Our target was a GIY-YIG domain-containing protein from candidate-phyla bacteria, with this sequence: MYNIYVLISLSDFRLYIGISEDVDKRLNQHNSGYVLATKNRRPFKLLYYECYSELSDAKRREKYLKGGKGHNELKIQIQDALIKNNYKFI

Our binder was a nanobody of 118 residues, which started as: EVQLVESGGGLVQPGGSLTLSCAASGFTLGTYFSAWYRQAPGKKRELVAGVAADGKKFYMDSVKGRFTISRDNAKNSVYLQMNSLRAEDTAVYYCAAIDLRLGGYDYWGQGTLVTVSS

Backbone model:
């Protein structure tokens, strides 16, 4: 199973979107400083994930959510979680 | 009953010090991201300092070197030592226990006012 997960940084209040087979393990890797791209943005909170059986479907979804239209759709979809966690709507 | 109870706020002169305390009951604080947030009038609530379940500490840039967060798991409590206080540190300070994993509930204290004024 391939999970698209969405994190919020509790230091800059911006999102990070990634793929993992084990979201809890991956969250721990981010917060332990093992992920170069997010090391300086720690700590992170998991806001959302969705599962796919096929990696290619998960990658297509990730690409969509990182784009402008998909990102705006995500903000509406999880708006209460974003508001609760002080997401920067810039 | 689940509670976070804050204490230690007050009026202090610039350059002074305060220690904020937060005691948790009804749950184990040490399994959460234990944090202090603050909210000044007209501003959004912001993370001041936090300590993760594994003991890793986090500070906003403007308080680094002045504030120290600590957690005492035996007392189920988290503390914020605030030194070299400035007028811009004036805010309501909130204790929070935040579950960094999905589906967890975040617990918040009532807030304690810190006023830094001459």
């Amino acid at each position: 199973m391939y999970n698209i997960y969405v994190l919020i940084s509790l230091s800059d209040f911006r999102l990070y979107i990634g793929i993992s087979e084990d979201v809890d393990k991956r969250l721990n890797q981010h917060n332990s400083g093992y992920v170069l791209a997010t090391k300086n943005r720690r700590p992170f909170k998991l806001l959302y994930y969705e599962c796919y059986s096929e990696l290619s479907d998960a990658k297509r979804r990730e690409k969509y959510l990182k784009g402008g239209k998909g990102h705006n759709e995500l903000k509406i979809q999880i708006q209460d979680a974003l508001i609760k966690n002080n997401y920067k709507f810039i | 009953e689940v509670q976070l109870v804050e204490s230690g706020g007050g009026l202090v002169q610039p350059g002074g010090s305060l220690t904020l305390s937060c005691a948790a009951s009804g749950f184990t604080l040490g399994t959460y991201f234990s944090a202090w947030y603050r909210q000044a009038p007209g501003k959004k609530r912001e993370l001041v300092a936090g300590v993760a379940a594994d003991g890793k500490k986090f500070y906003m840039d403007s308080v680094k070197g002045r504030f120290t967060i600590s957690r005492d798991n035996a007392k189920n409590s988290v503390y914020l030592q605030m030194n070299s206080l400035r007028a811009e540190d004036t805010a309501v300070y909130y204790c929070a226990a935040i579950d960094l994993r999905l589906g967890g509930y975040d617990y918040w204290g009532q807030g304690t006012l810190v006023t830094v004024s001459s």

The site centred on a target strand running from F44 to Y49, with R42 and P43 leading into it. Around it lay the target's L10, S11 and F13, a helical stretch carrying D24, L27, N31 and S32, and a polar patch that included K84 and N85.

On the binder, F33 in CDR1 and F58 in CDR2 both rested on target P43, while K56 sat near target S32 and R42. In CDR3, L100 and L102 lay along the target strand, and D106 formed a salt bridge with target K45. These numbers run sequentially along each chain and follow no antibody scheme. Keep in mind that all the structures and binding effects were computed, not measured, and may be mistaken.

## Design 1: D106N

When D106N was introduced into the starting nanobody, predicted binding improved. The aspartate's salt bridge gave way to hydrogen bonds with target K45, N85 and the backbone of K84. An amide can donate hydrogen bonds as well as accept them, which probably suited this patch. The binder's framework also joined in, with Y37 against target F13 and L47 against target S11. This became the working design.

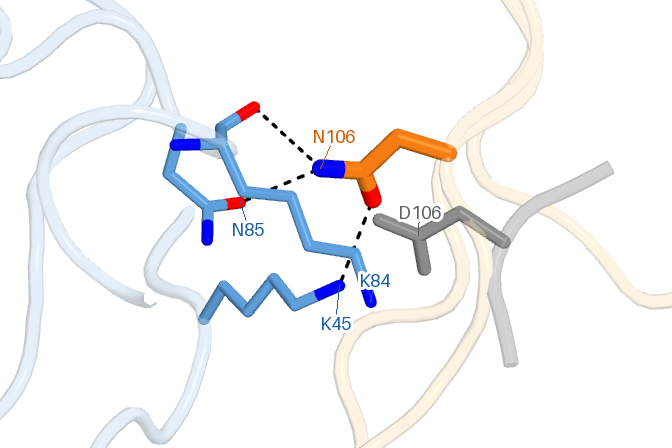
D106N with target K45, K84 and N85, showing the old side chain in gray, the new one in orange and target residues in blue. Only one of the repeated predictions is pictured each time, with dashes for its possible hydrogen bonds; the text counts only contacts that most of the models share.

## Design 2: G103S

As a variant of the working design, G103S was predicted to be a weaker binder. Glycine and serine alike only grazed target K84, so the contacts offered no explanation. Perhaps this part of CDR3 needed glycine's backbone freedom.

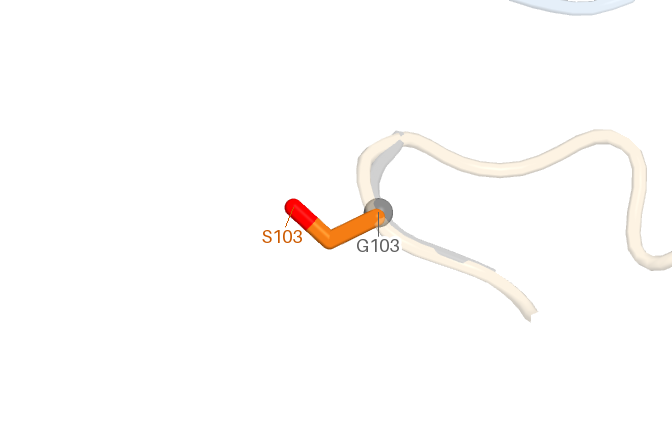
G103S in the binder, with no target residue near enough to be drawn.

## Design 3: G104Y

The G104Y variant showed reduced binding in the calculations. The backbone of this CDR3 glycine had hydrogen-bonded to target K45 and K84, and with tyrosine only the K45 bond remained. The ring found no partner and may have strained the loop.

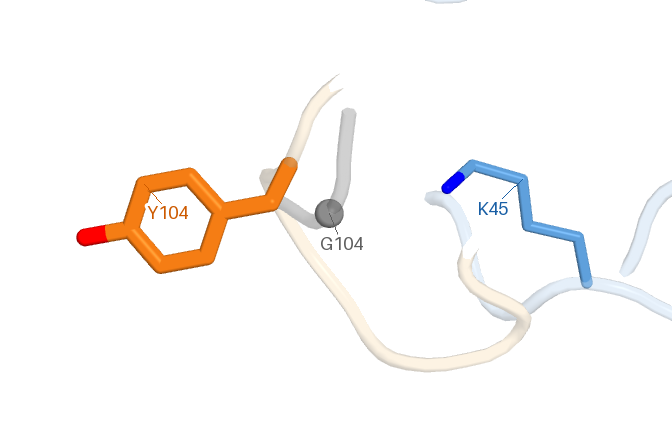
G104Y beside target K45.

## Design 4: F58H+N106S

In predicted binding, F58H+N106S underperformed the working design. Histidine kept the CDR2 contacts with target R42 and P43 and added a hydrogen bond to the R42 backbone. Serine, probably too short, lost all of the asparagine's hydrogen bonds. Some contacts formed elsewhere, but packing on target L10, S11 and F13 was lost. Either mutation could have been responsible.

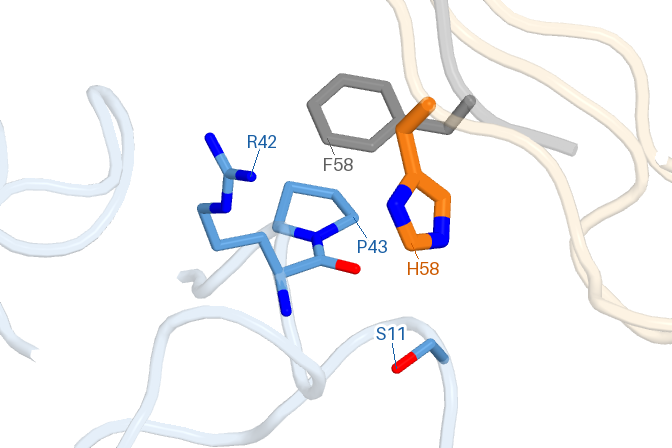
F58H with target S11, R42 and P43.

## Design 5: F33G

In silico, F33G lowered affinity sharply. The CDR1 ring had covered target L10 and P43, whereas glycine made no lasting contact. Binder F58, L100 and L102 each lost some packing too, although new contacts appeared near the target's C-terminus. That suggested the ring helped seat the whole binder.

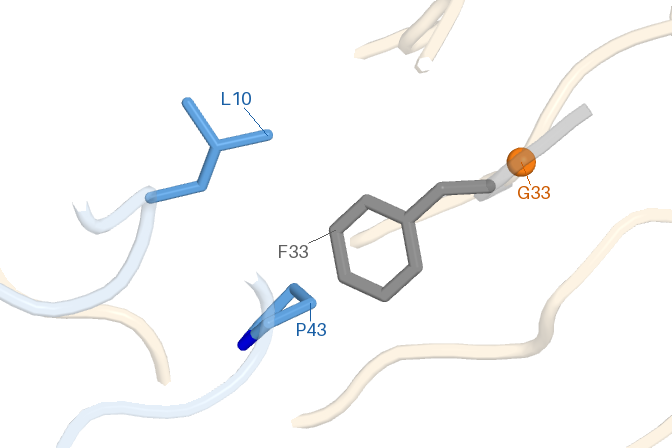
F33G with target L10 and P43.

## Design 6: D99Q

The prediction for D99Q was that, if it were made, binding would stay about the same. This CDR3 position held target K45 through its backbone, which glutamine did too, so the negative charge seemed dispensable. Binder G104 and N106 lost their hydrogen bonds to target K45 at no evident net cost. The working design kept D99.

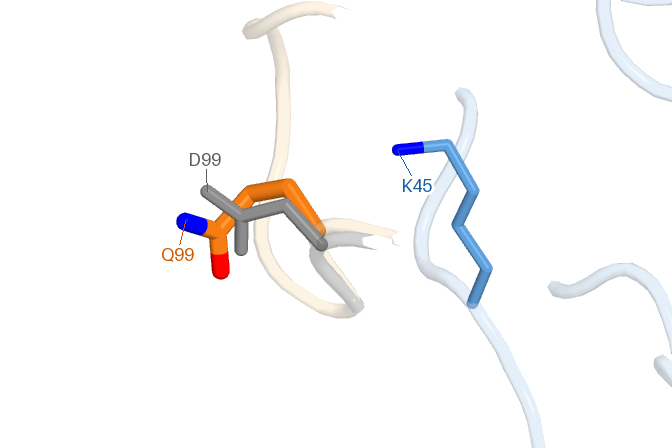
D99Q beside target K45.

## Design 7: K56I+D99G

When K56I+D99G went into the working design, computed binding improved. In CDR2, the lysine had placed a positive charge near target R42; isoleucine removed that charge and settled against target S32. Glycine at 99 preserved the backbone bond to target K45. Relief of repulsion was a plausible reason, but neither mutation was tested alone. Both were carried forward.

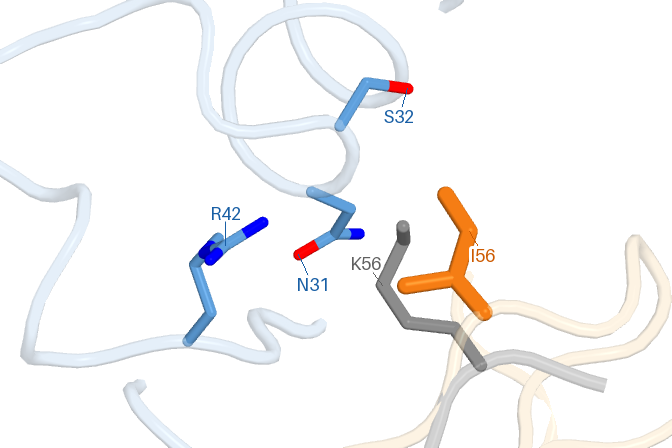
K56I with target N31, S32 and R42.

## Design 8: G99V+Y105Q

G99V+Y105Q was modelled as a weaker binder than the new working design. Valine kept the backbone bond to target K45, and position 105 went from brushing that lysine to brushing target K84. Nearby, binder G104 and N106 lost their bonds to target K45, while R101 gained one and G104 turned to target K84. CDR3 seemed to have shifted, through either mutation or both.

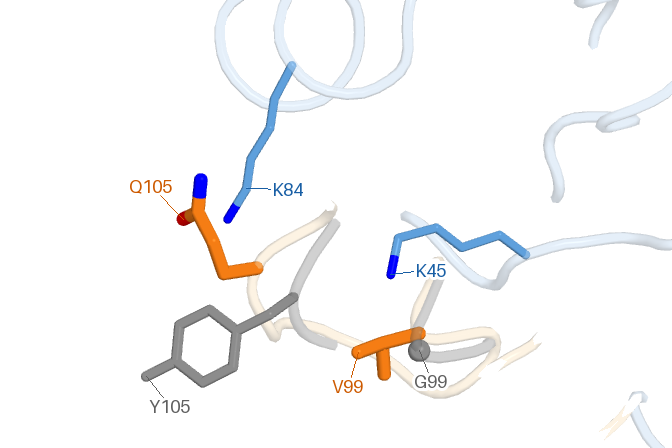
G99V+Y105Q with target K45 and K84.

## Design 9: F58S

The F58S variant showed greatly reduced predicted binding. Phenylalanine had lain across target R42 and P43, and serine held neither. Binder F33 also slipped off target L10. A proline and the long stem of an arginine offer a good surface for an aromatic ring, and a small polar side chain presumably could not cover it.

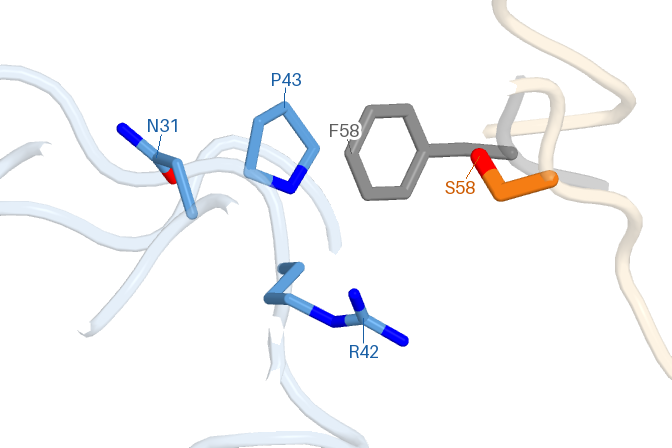
F58S with target N31, R42 and P43.

## Design 10: R101L

The R101L variant's computed binding paralleled that of the working design. Arginine and leucine both only skimmed target D24, L27, K45 and L46. With such different side chains faring alike, this CDR3 side chain appeared to contribute little here. The arginine stayed.

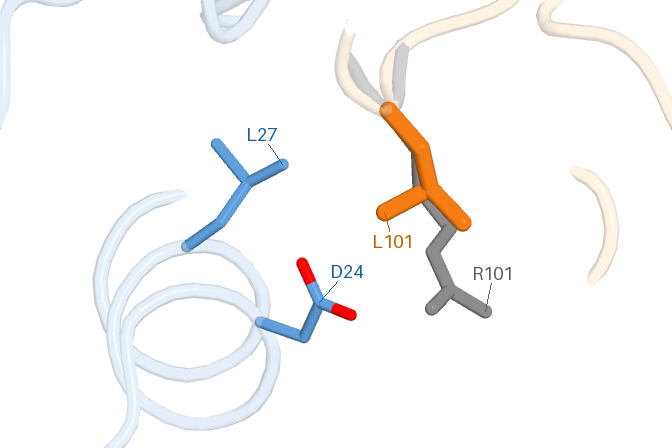
R101L with target D24 and L27.

## Design 11: I98Y+L102W

In silico, I98Y+L102W caused a large drop in affinity. Within CDR3, tyrosine kept the contact with target L10, reached F13 and hydrogen-bonded to N86. Tryptophan held target L46 and Y49 but lost target L47. Binder I56 left target S32, and the framework picked up target F89 and I90. The combined bulk may have tilted the binder, outweighing the new contacts.

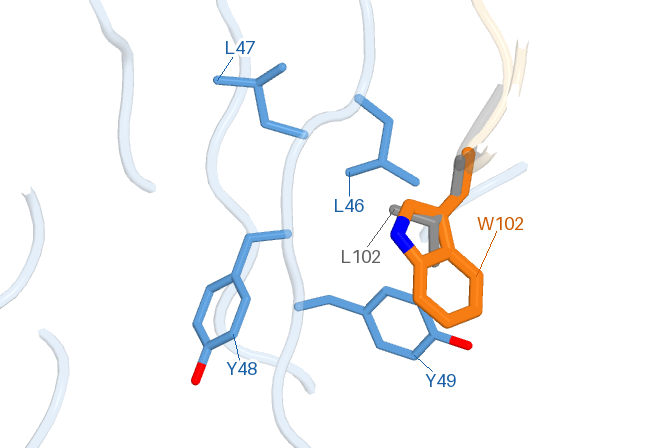
L102W with target L46, L47, Y48 and Y49.

## Design 12: L102I

Had L102I been made, binding would be expected to remain essentially untouched. Isoleucine kept the leucine's contacts with target L46, L47 and Y49, and added Y48. This hydrophobic stretch apparently accepted either shape of aliphatic side chain. The working design retained leucine.

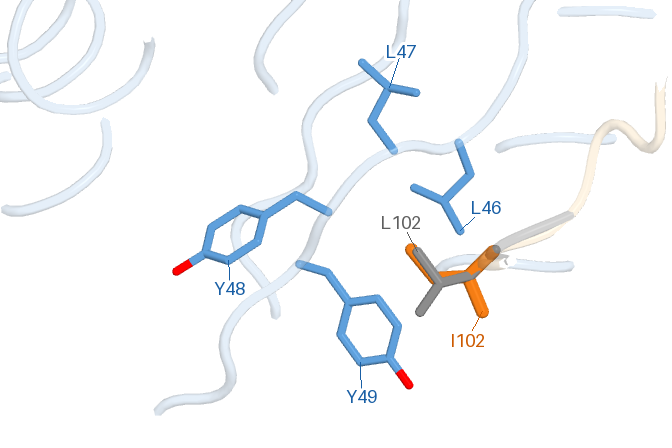
L102I against target L46 through Y49.

## Design 13: G104Y+N106S

When G104Y+N106S was introduced, predicted binding weakened severely. Tyrosine kept the backbone bond to target K45, but serine gave up the asparagine's bonds to target K45 and N85, and binder F33 lost target L10. G104Y alone had cost less in an earlier working design, which hinted that the serine added to the damage.

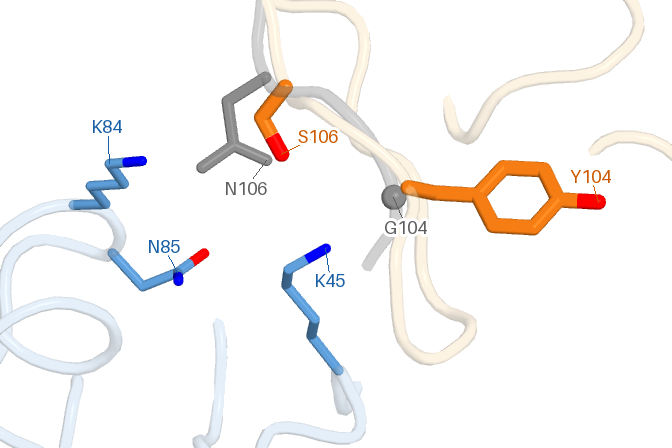
G104Y+N106S with target K45, K84 and N85.

## Design 14: L102H

As a variant of the working design, L102H was computed to be a weaker binder. Like tryptophan before it, histidine touched target L46 and Y49 but not target L47, and binder I56 again left target S32. A flat, polar ring probably fitted this surface less well than a branched aliphatic chain.

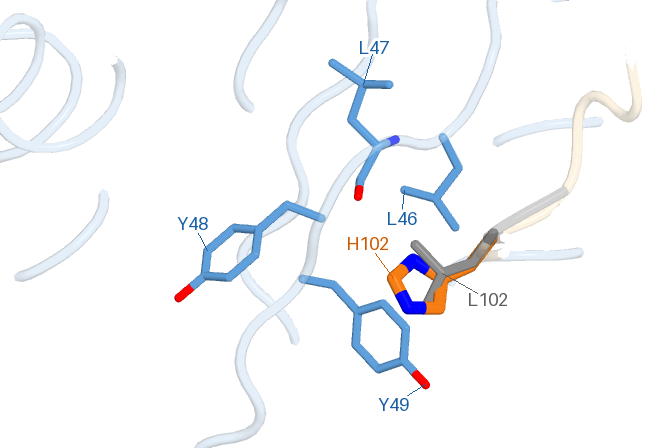
L102H against target L46 through Y49.

## Design 15: A52L

The A52L variant showed improved binding in the prediction. This CDR2 alanine had made no consistent contact, whereas leucine reached target N31, with no other contacts changing. Even a polar residue offers surface to pack against, and the longer side chain likely filled a gap. A52L joined the working design.

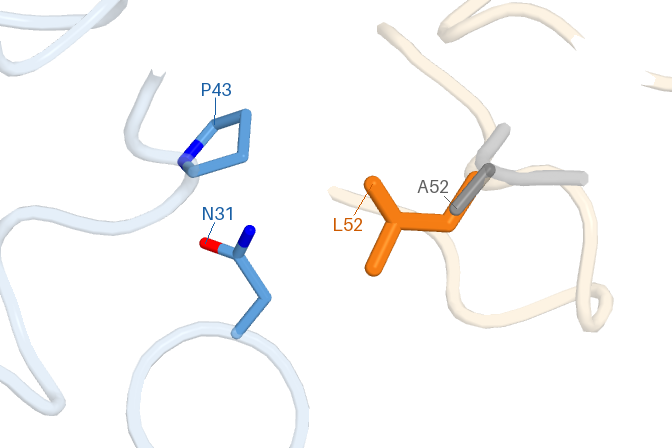
A52L with target N31 and P43.

## Design 16: L100F+Y105F

In modelled binding, L100F+Y105F fell far short of the working design. Binder F100 kept the packing on target K45 and the backbone bond with L46, and spread onto target L10, N31 and P43. Meanwhile, binder L52 lost its hold on target N31. Position 105 remained marginal, so crowding by F100 seemed the likelier cause, though the two mutations were not separated.

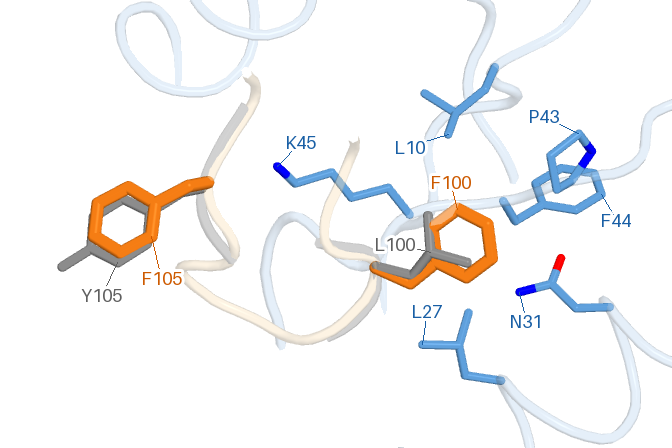
L100F+Y105F with target L10, L27, N31, P43, F44 and K45.

## Design 17: G104W

In silico, G104W lowered affinity. The backbone bond to target K45 survived, so the contacts did not account for the loss. As with tyrosine, a large ring may have been hard to accommodate where the loop had used glycine.

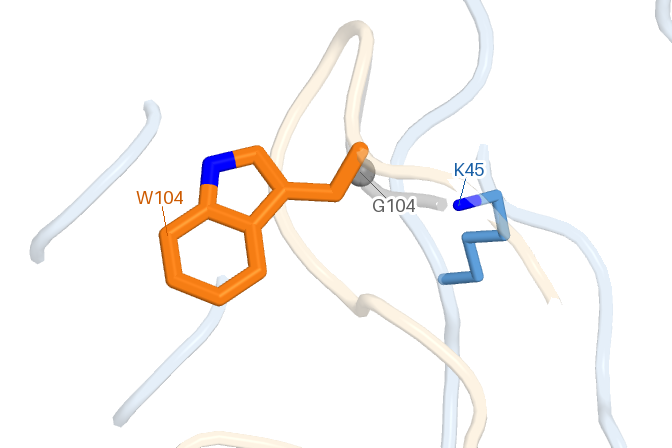
G104W beside target K45.

## Design 18: F33I+L52N

If F33I+L52N were made, the prediction went, binding would be badly compromised. Isoleucine kept target P43 but traded L10 for N31, and asparagine replaced the leucine's packing with a hydrogen bond to the target's N31 backbone. Despite new contacts elsewhere, binder G99 and L100 lost their grip on target K45 and L46. Together, these CDR1 and CDR2 mutations apparently loosened CDR3 from the strand.

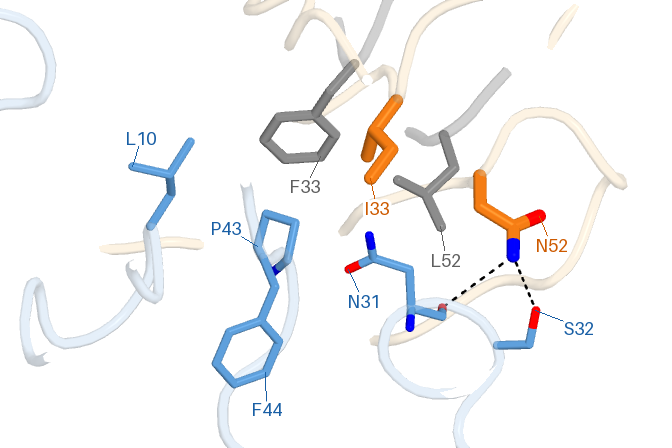
F33I+L52N with target L10, N31, S32, P43 and F44.

## What this target wanted

The best design overall was design 15, carrying A52L+K56I+D99G+D106N. It was predicted to bind far better than the start, with a confidently modelled interface.

Its sequence was: EVQLVESGGGLVQPGGSLTLSCAASGFTLGTYFSAWYRQAPGKKRELVAGVLADGIKFYMDSVKGRFTISRDNAKNSVYLQMNSLRAEDTAVYYCAAIGLRLGGYNYWGQGTLVTVSS

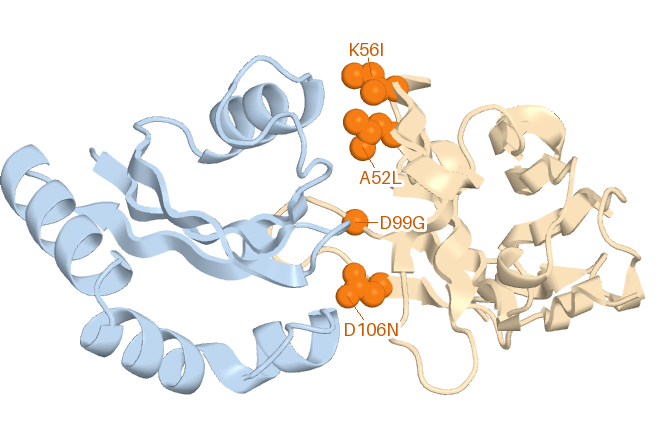
The whole final complex, with the target in pale blue, the binder in pale orange and side chains that differ from the start as orange spheres.

So what did the predictions favor? First came aromatic rings at binder positions 33 and 58, sharing target P43 and extending to L10 and R42. Replacing either with a tiny side chain was very costly. Beside them, the favored design had leucine at 52 reaching target N31, and isoleucine at 56 on target S32, in place of a positive charge near target R42, although that mutation was only tested with D99G.

Second, the predictions favored a CDR3 that lay along the target strand, with the backbone at 99, 100 and 104 bonded to target K45 and L46. That went with leucine at 100, leucine or isoleucine at 102, and glycines at 103 and 104. At 106, asparagine bonding to target K45, K84 and N85 did better than a salt-bridging aspartate. Position 101 seemed more forgiving: its arginine paired with target D24 in the final model, yet leucine had done about as well earlier.

The things to avoid were stripping away those two aromatic rings, replacing the glycines at 103 and 104, and putting a ring at 102. Rings at 98 or 100 and serine at 106 were also suspect, though seen only in paired mutations. Added bulk helped predicted binding where a short side chain had left the target out of reach, while larger rings in the already engaged CDR3 went with weaker predicted binding, even when they touched more of the target.